Q: The target is a sigma-70 family RNA polymerase sigma factor from Paenibacillus, possibly a single domain of it.

Target sequence: MNLEQLWDEYHEHVRYFVLHKTNHHTDTEDIVQMTFMKAYEGMARLQDEEKRRAWIFQIARNSIIDHFRKEKKTEILPDNVNIAREEPVADCN

Starting nanobody, numbered sequentially: QVQLVESGGGLVQPGRSLRLSCAASGYPLRHYDVAWYRQAPGKQRELVASISSGGRTEYADSVKGRFTISRDNGKNTVYLQMNSLKPEDTAVYYCNVGKGYYWGQGTQVTVSS

In silico complex, binder last:
């Protein structure tokens, strides 16, 4: 699977997920772009297609956290974003 | 493999033009915001121009009317047309994809008599 196929399959699902978590359209678009950039870097290590959805959504969760830490530096995440950063399932194992 | 290749920098006289290119390989730029930043010696890196995935552009006040950012998704390339160059435009120019995620190596632009 290449990046365009990954985007076509997951982009709308990830966008809705991120929008629901952040309730901000501008932040959502930035986070979605970051999510797919990180997914591209890690896609070669993903062996199991059935794990791909969970893997991309974990990248999205991490990207939400990283976005607000970068933008706010030391501030706590917005009240409507209550998630913890976890590593994606698709390890190098 | 993702690569950003910047080109088009050089030494030019004031009032002349240059066109910078940022070409990506293995990475389709059409989904992403792309920007040009510059950094002069002793200064912080500053935004020069940006173009969204949808084609919306923004410019720093100091370059508005002189510089034009554009994208050609068919060539997977973003351009910065720099007209009416001034000594103040002397800097290393960086291509950026994803609001700080990927940076090019930078290309030197020197505007001097």
């Amino acid at each position: 699977m290449n990046l365009e196929q990954l985007w076509d399959e997951y982009h709308e699902h990830v966008r809705y997920f991120v929008l629901h978590k952040t309730n901000h359209h501008t932040d959502t678009e930035d986070i979605v772009q970051m999510t797919f950039m990180k997914a591209y870097e890690g896609m070669a290590r993903l062996q199991d297609e059935e794990k791909r959805r969970a893997w991309i959504f974990q990248i999205a969760r991490n990207s939400i956290i990283d976005h607000f830490r970068k933008e706010k530096k030391t501030e706590i995440l917005p009240d409507n974003v209550n998630i913890a950063r976890e590593e994606p399932v698709a390890d190098c194992n | 493999q993702v690569q950003l290749v910047e080109s088009g920098g050089g030494l030019v006289q004031p009032g002349r033009s240059l066109r910078l290119s940022c070409a990506a390989s293995g990475y389709p730029l059409r989904h992403y915001d792309v920007a040009w930043y510059r950094q002069a010696p002793g200064k912080q890196r500053e935004l020069v121009a940006s173009i969204s995935s949808g084609g919306r552009t923004e410019y720093a006040d100091s370059v508005k009317g002189r510089f034009t950012i554009s994208r050609d998704n068919g060539k997977n390339t973003v351009y910065l047309q720099m007209n009416s160059l001034k000594p103040e435009d002397t800097a290393v120019y960086y291509c950026n994809v994803g609001k700080g995620y990927y940076w090019g190596q930078g290309t030197q632009v020197t505007v001097s008599s």

All structures and outcomes here are computed, and none has been tested experimentally.

The first round makes P28Y in the binder's CDR1, where proline only grazes target L3 and E4. What happens?

A: The design ranks about the same, so the edit is not kept. Tyrosine rests against target E4, while binder K99 loses a backbone hydrogen bond to target K70.

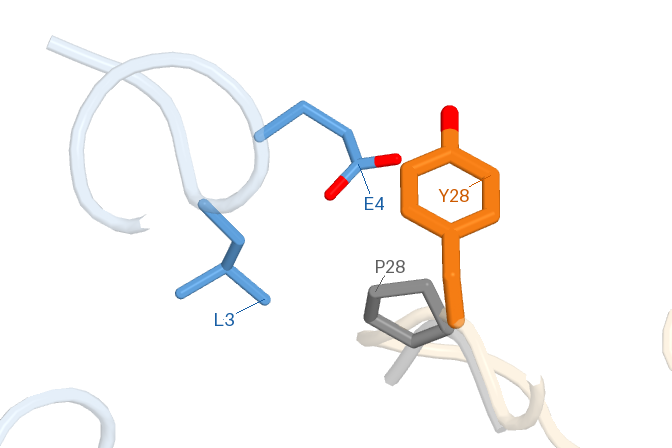
P28Y near target L3 and E4, with the old side chain gray, the new one orange and target residues blue. The close-ups each come from a single predicted structure, whose polar contacts are dashed; the discussion ignores those that don't recur across predictions.

Q: Next, D33Y in CDR1 joins G100S and Y101K in CDR3. D33 hydrogen-bonds to target Q33, G100 skims target K70, and Y101 lies against target M34, M37, K38 and E41.

A: This ranks far worse, and the complex cannot be modelled reliably. Trading an aromatic ring for a positive charge near target K38 may contribute, but the edits cannot be separated.

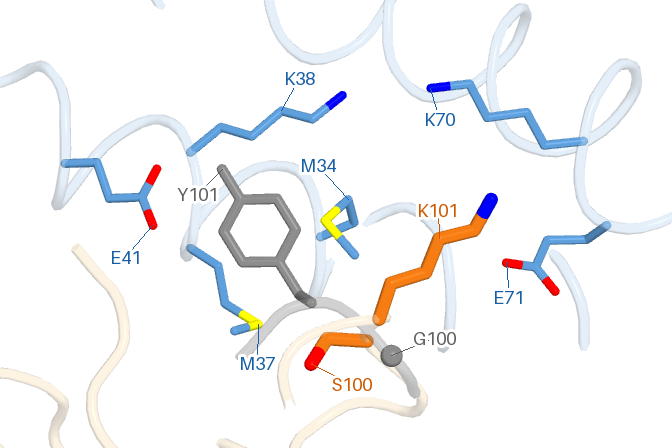
Y101K and G100S with target M34, M37, K38, E41, K70 and E71.

Q: What about Y32F in CDR1, where tyrosine touches target Q33 and M37?

A: It is expected to be a much stronger binder and becomes the best design so far. Phenylalanine keeps those contacts and adds target F36 and Y40. Without the hydroxyl, the ring probably settles better into this largely nonpolar patch of helix.

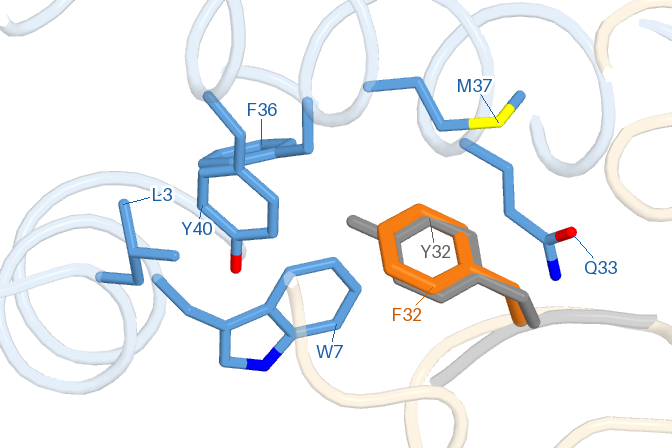
Y32F among target L3, W7, Q33, F36, M37 and Y40.

Q: Then come R30F, S53N in CDR2, and Y102F. R30 forms a salt bridge with target E4, S53 brushes target Q33, and Y102 touches target M37 and hydrogen-bonds to E41.

A: Together they are expected to hurt. F30 finds no stable partner, N53 stays peripheral, and F102 keeps its packing without the hydrogen bond. Either lost polar interaction could matter.

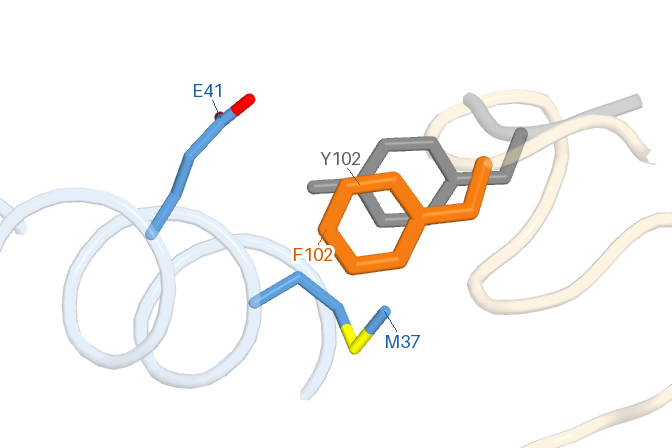
Y102F beside target M37 and E41.

Q: How does F32W fare, replacing the ring against target Q33, F36, M37 and Y40?

A: It ranks far worse. Tryptophan reaches target W7 but gives up Y40, suggesting that the larger ring cannot sit as phenylalanine does.

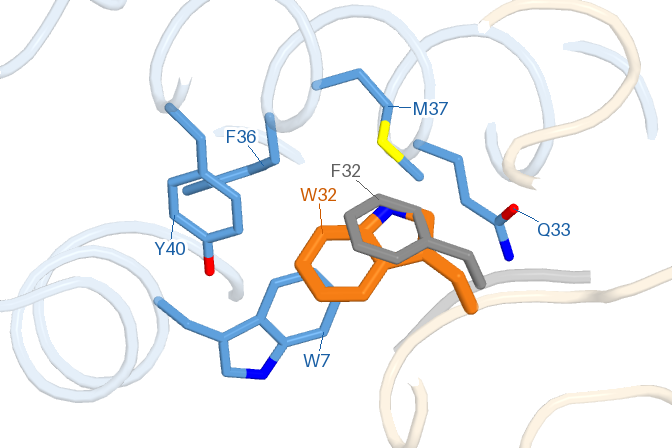
F32W with target W7, Q33, F36, M37 and Y40.

Q: Now Y27D, P28R and H31Q, all in CDR1. Y27 contacts target M37 and Y40, P28 now contacts target L3, E4 and Y40, and H31 hydrogen-bonds to target E4 and W7.

A: The expected result is a much weaker binder, with no dependable placement on the target. Putting charges against a largely nonpolar surface is a plausible cause, though no edit is isolated.

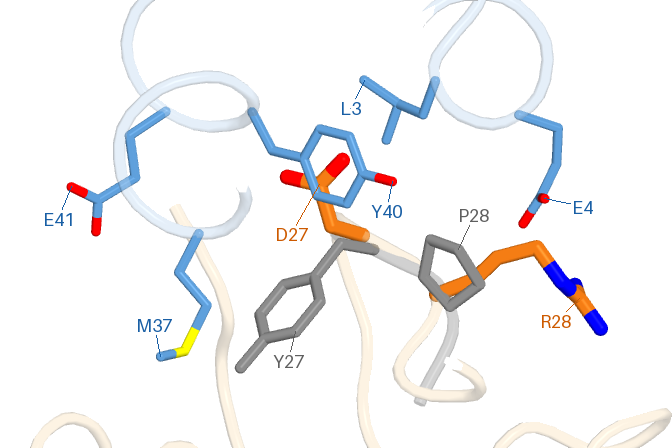
Y27D and P28R, overlaid on the earlier design's pose, near target L3, E4, M37, Y40 and E41.

Q: And R30Y alone, at the salt bridge to target E4?

A: That is expected to hurt. Tyrosine hydrogen-bonds to E4, but binder H31 loses its own bond to that glutamate, and binder P28 leaves target L3. A neutral hydroxyl seems a poor substitute for a positive charge here.

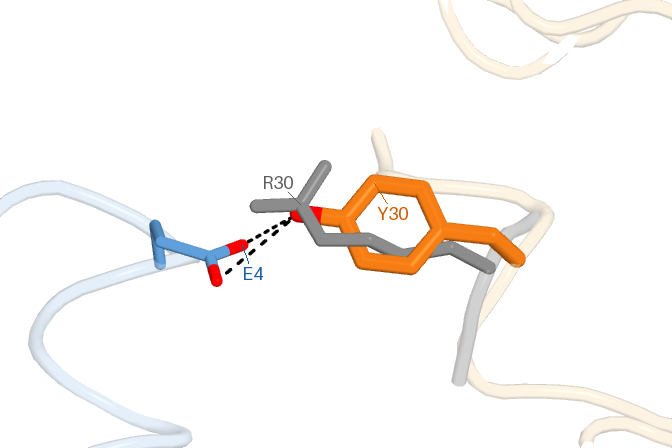
R30Y beside target E4.

Q: What does Y27F do to the ring lying on target M37 and Y40?

A: It ranks better and is carried forward with F32. The ring keeps the same partners, while binder framework residue V2 gains target Y40 and E41, and binder Y102 loses its hydrogen bond to E41. Removing the hydroxyl may let the neighboring residues fit more closely.

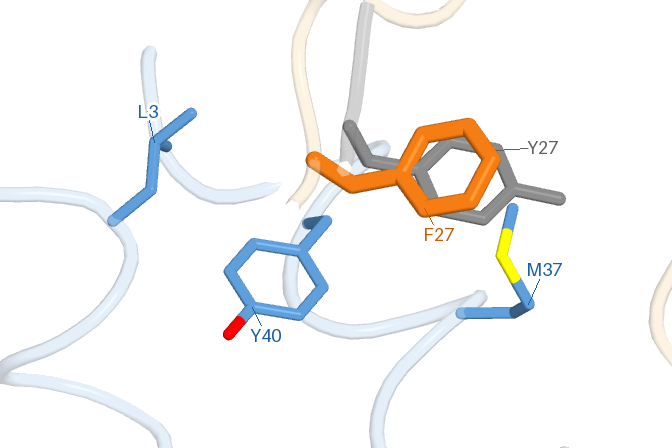
Y27F with target L3, M37 and Y40.

Q: The next round combines G26S, F27Y and P28M. G26 grazes target L3 and Y40, F27 covers target M37 and Y40, and P28 meets target L3, E4 and Y40.

A: The combination ranks far worse. S26 hardly makes contact, Y27 shifts to target L3, and M28 holds only target E4. Replacing both glycine and proline may reshape the loop.

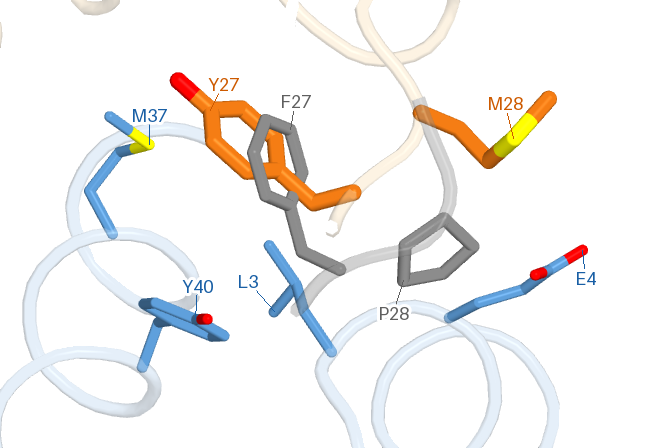
F27Y and P28M near target L3, E4, M37 and Y40.

Q: How about F27I, at that contact with target M37 and Y40?

A: A weaker binder is expected. Isoleucine touches both, but binder V2 loses target Y40 and E41. A branched side chain probably supports this packing less well than a flat ring.

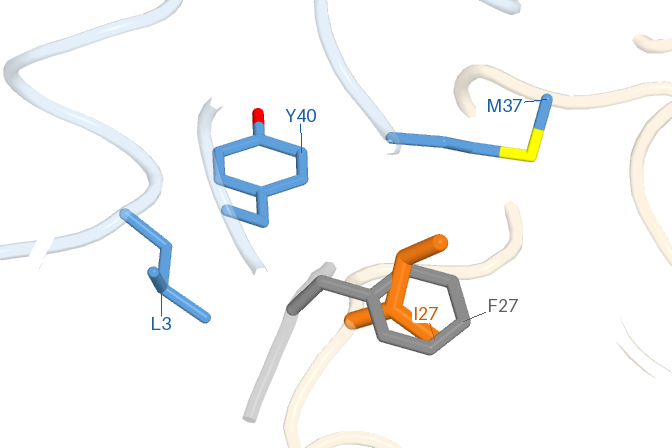
F27I with target L3, M37 and Y40.

Q: And F27W, against the same target pair?

A: It ranks worse. Tryptophan keeps target Y40 but loses M37, and binder V2 comes away from the target. The extra bulk may be hard to accommodate.

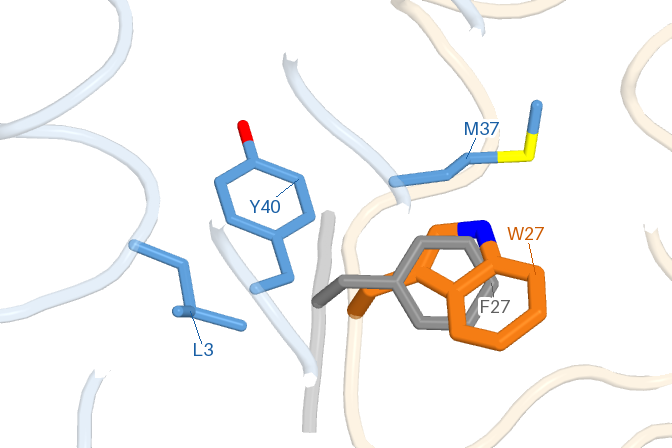
F27W with target L3, M37 and Y40.

Q: What happens with F32Y, where phenylalanine nestles among target Q33, F36, M37 and Y40?

A: It is expected to hurt badly. Tyrosine hydrogen-bonds to the backbone of target Q33 and M37 but loses F36, and binder D33 loses its backbone bond to target Q33. The new bonds apparently do not repay the disturbed fit.

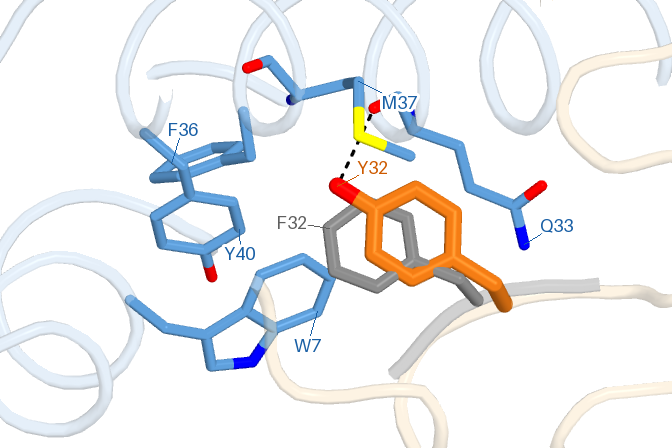
F32Y among target W7, Q33, F36, M37 and Y40.

Q: Next are F27L, P28A and S53K. F27 and P28 together cover target L3, E4, M37 and Y40, while S53 just reaches target Q33.

A: This design is expected to be a far weaker binder. K53 makes a salt bridge with target E29, but L27 and A28 scarcely meet the surface. The lost packing likely outweighs the added charge pair.

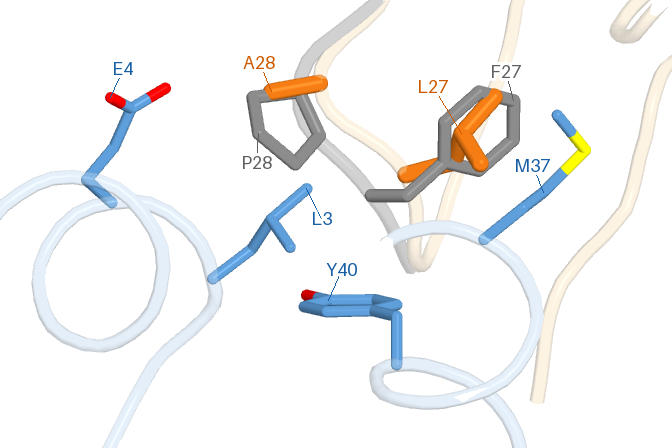
F27L and P28A, with the old binder overlaid on the new pose, near target L3, E4, M37 and Y40.

Q: Consider F27W, H31Y and F32Y together. F27 lies on target M37 and Y40, H31 bonds to target E4 and W7, and F32 touches target Q33, F36, M37 and Y40.

A: They rank far worse. Y31 still leans on target W7 but lacks histidine's side-chain hydrogen bonds, and neither W27 nor Y32 holds target Y40. Both F27W and F32Y rank worse alone, so the effect of H31Y is unclear.

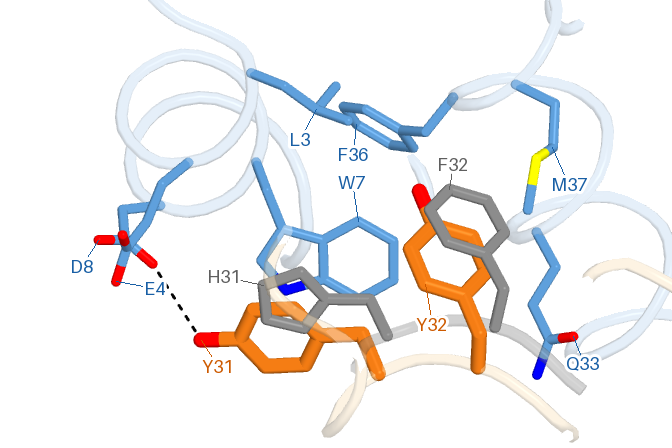
F32Y and H31Y with target L3, E4, W7, D8, Q33, F36 and M37.

Q: What of R30K, Y101H and Y102L? R30 pairs with target E4, Y101 touches target M37 and K38 and hydrogen-bonds to E41, and Y102 rests on target E41.

A: These are expected to help, and all three enter the best design so far. K30 preserves the salt bridge, H101 keeps the E41 bond and touches target M34, and L102 moves onto target M37. Leucine against methionine is a sensible nonpolar match, but credit belongs to the set.

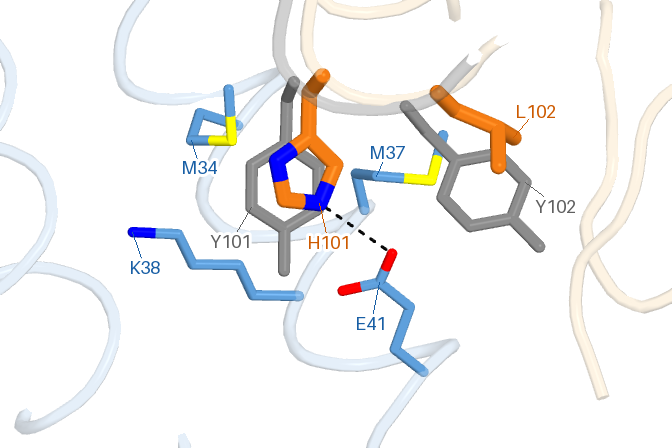
Y101H and Y102L with target M34, M37, K38 and E41.

Q: Then P28W, where proline contacts target L3, E4 and Y40?

A: The design ranks worse. Tryptophan retains only target E4. Compact proline probably fits this spot better, although tyrosine made little difference in the starting design, where proline was hardly engaged.

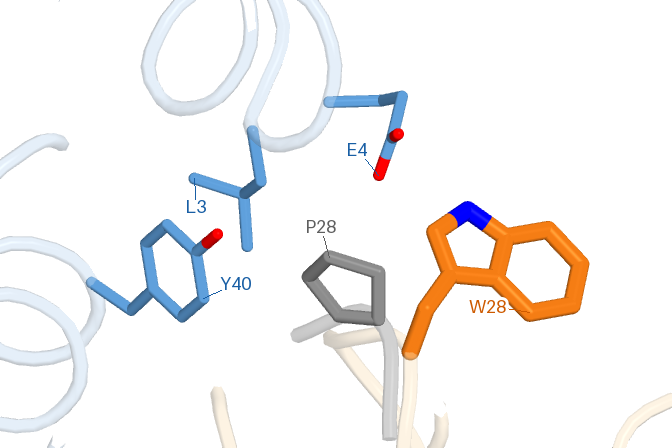
P28W near target L3, E4 and Y40.

Q: How does F32W do with the new CDR3, while F32 still touches target Q33, F36, M37 and Y40?

A: It is expected to be a much weaker binder. Tryptophan again trades target Y40 for W7, which points to a local limit on size.

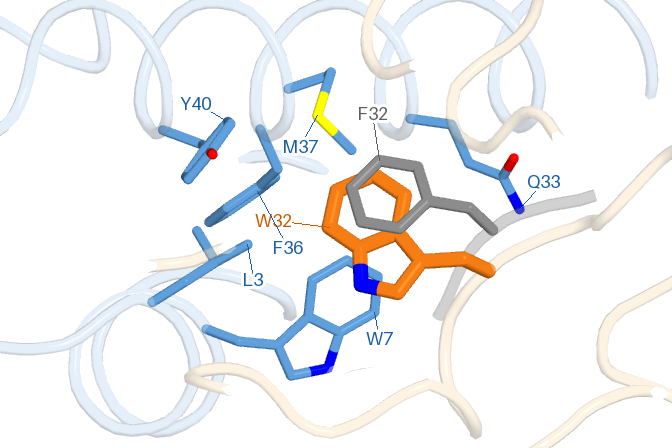
F32W among target L3, W7, Q33, F36, M37 and Y40.

Q: Now F27Y, P28L and D33E. F27 and P28 cover target L3, E4, M37 and Y40, while D33 hydrogen-bonds to target Q33 near the like-charged target D30.

A: The set ranks far worse. Y27 gains hydrogen bonds to target E41 and the M37 backbone, but L28 loses target Y40, E33 keeps only its backbone bond to target Q33, and binder L102 leaves target M37. These scattered losses may outweigh the new bonds.

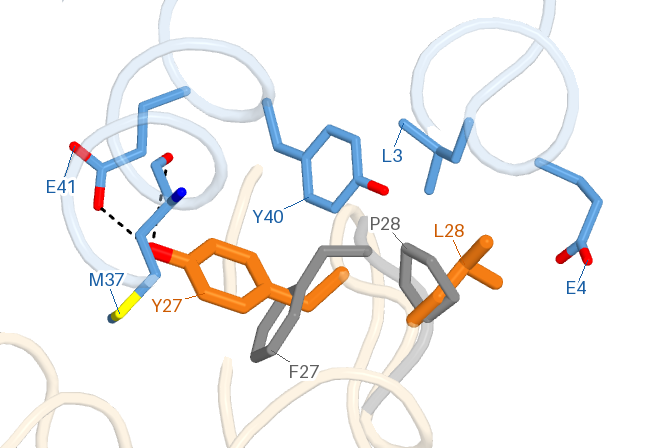
F27Y and P28L with target L3, E4, M37, Y40 and E41.

Q: Which design comes out best overall?

A: The one carrying Y27F, R30K, Y32F, Y101H and Y102L. It ranks far better than the start, and its interface is predicted with confidence.

Final sequence: QVQLVESGGGLVQPGRSLRLSCAASGFPLKHFDVAWYRQAPGKQRELVASISSGGRTEYADSVKGRFTISRDNGKNTVYLQMNSLKPEDTAVYYCNVGKGHLWGQGTQVTVSS

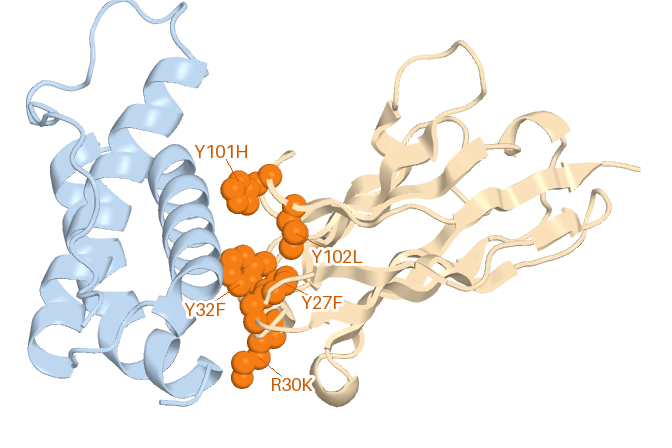
The final complex, with the target pale blue, the binder pale orange and side chains that differ from the start as orange spheres.

Q: What does this target want from a binder?

A: The predictions favor close nonpolar packing around target F36, M37 and Y40. Phenylalanine is preferred at binder position 32 most clearly, and also at 27, with P28 beside it and V2, V97 and L102 completing the cover.

Around that patch, they favor a positive side chain at binder position 30 for target E4. The best design also uses H31 for target E4 and W7, D33 for target Q33, K99 for target D30 and H101 for target E41, though none of these is tested alone.

The predictions argue against tyrosine or tryptophan at binder positions 27 and 32, isoleucine at 27, tryptophan at 28, and giving up the charge at 30. Extra hydrogen bonds or salt bridges are not expected to make up for loosening the central packing.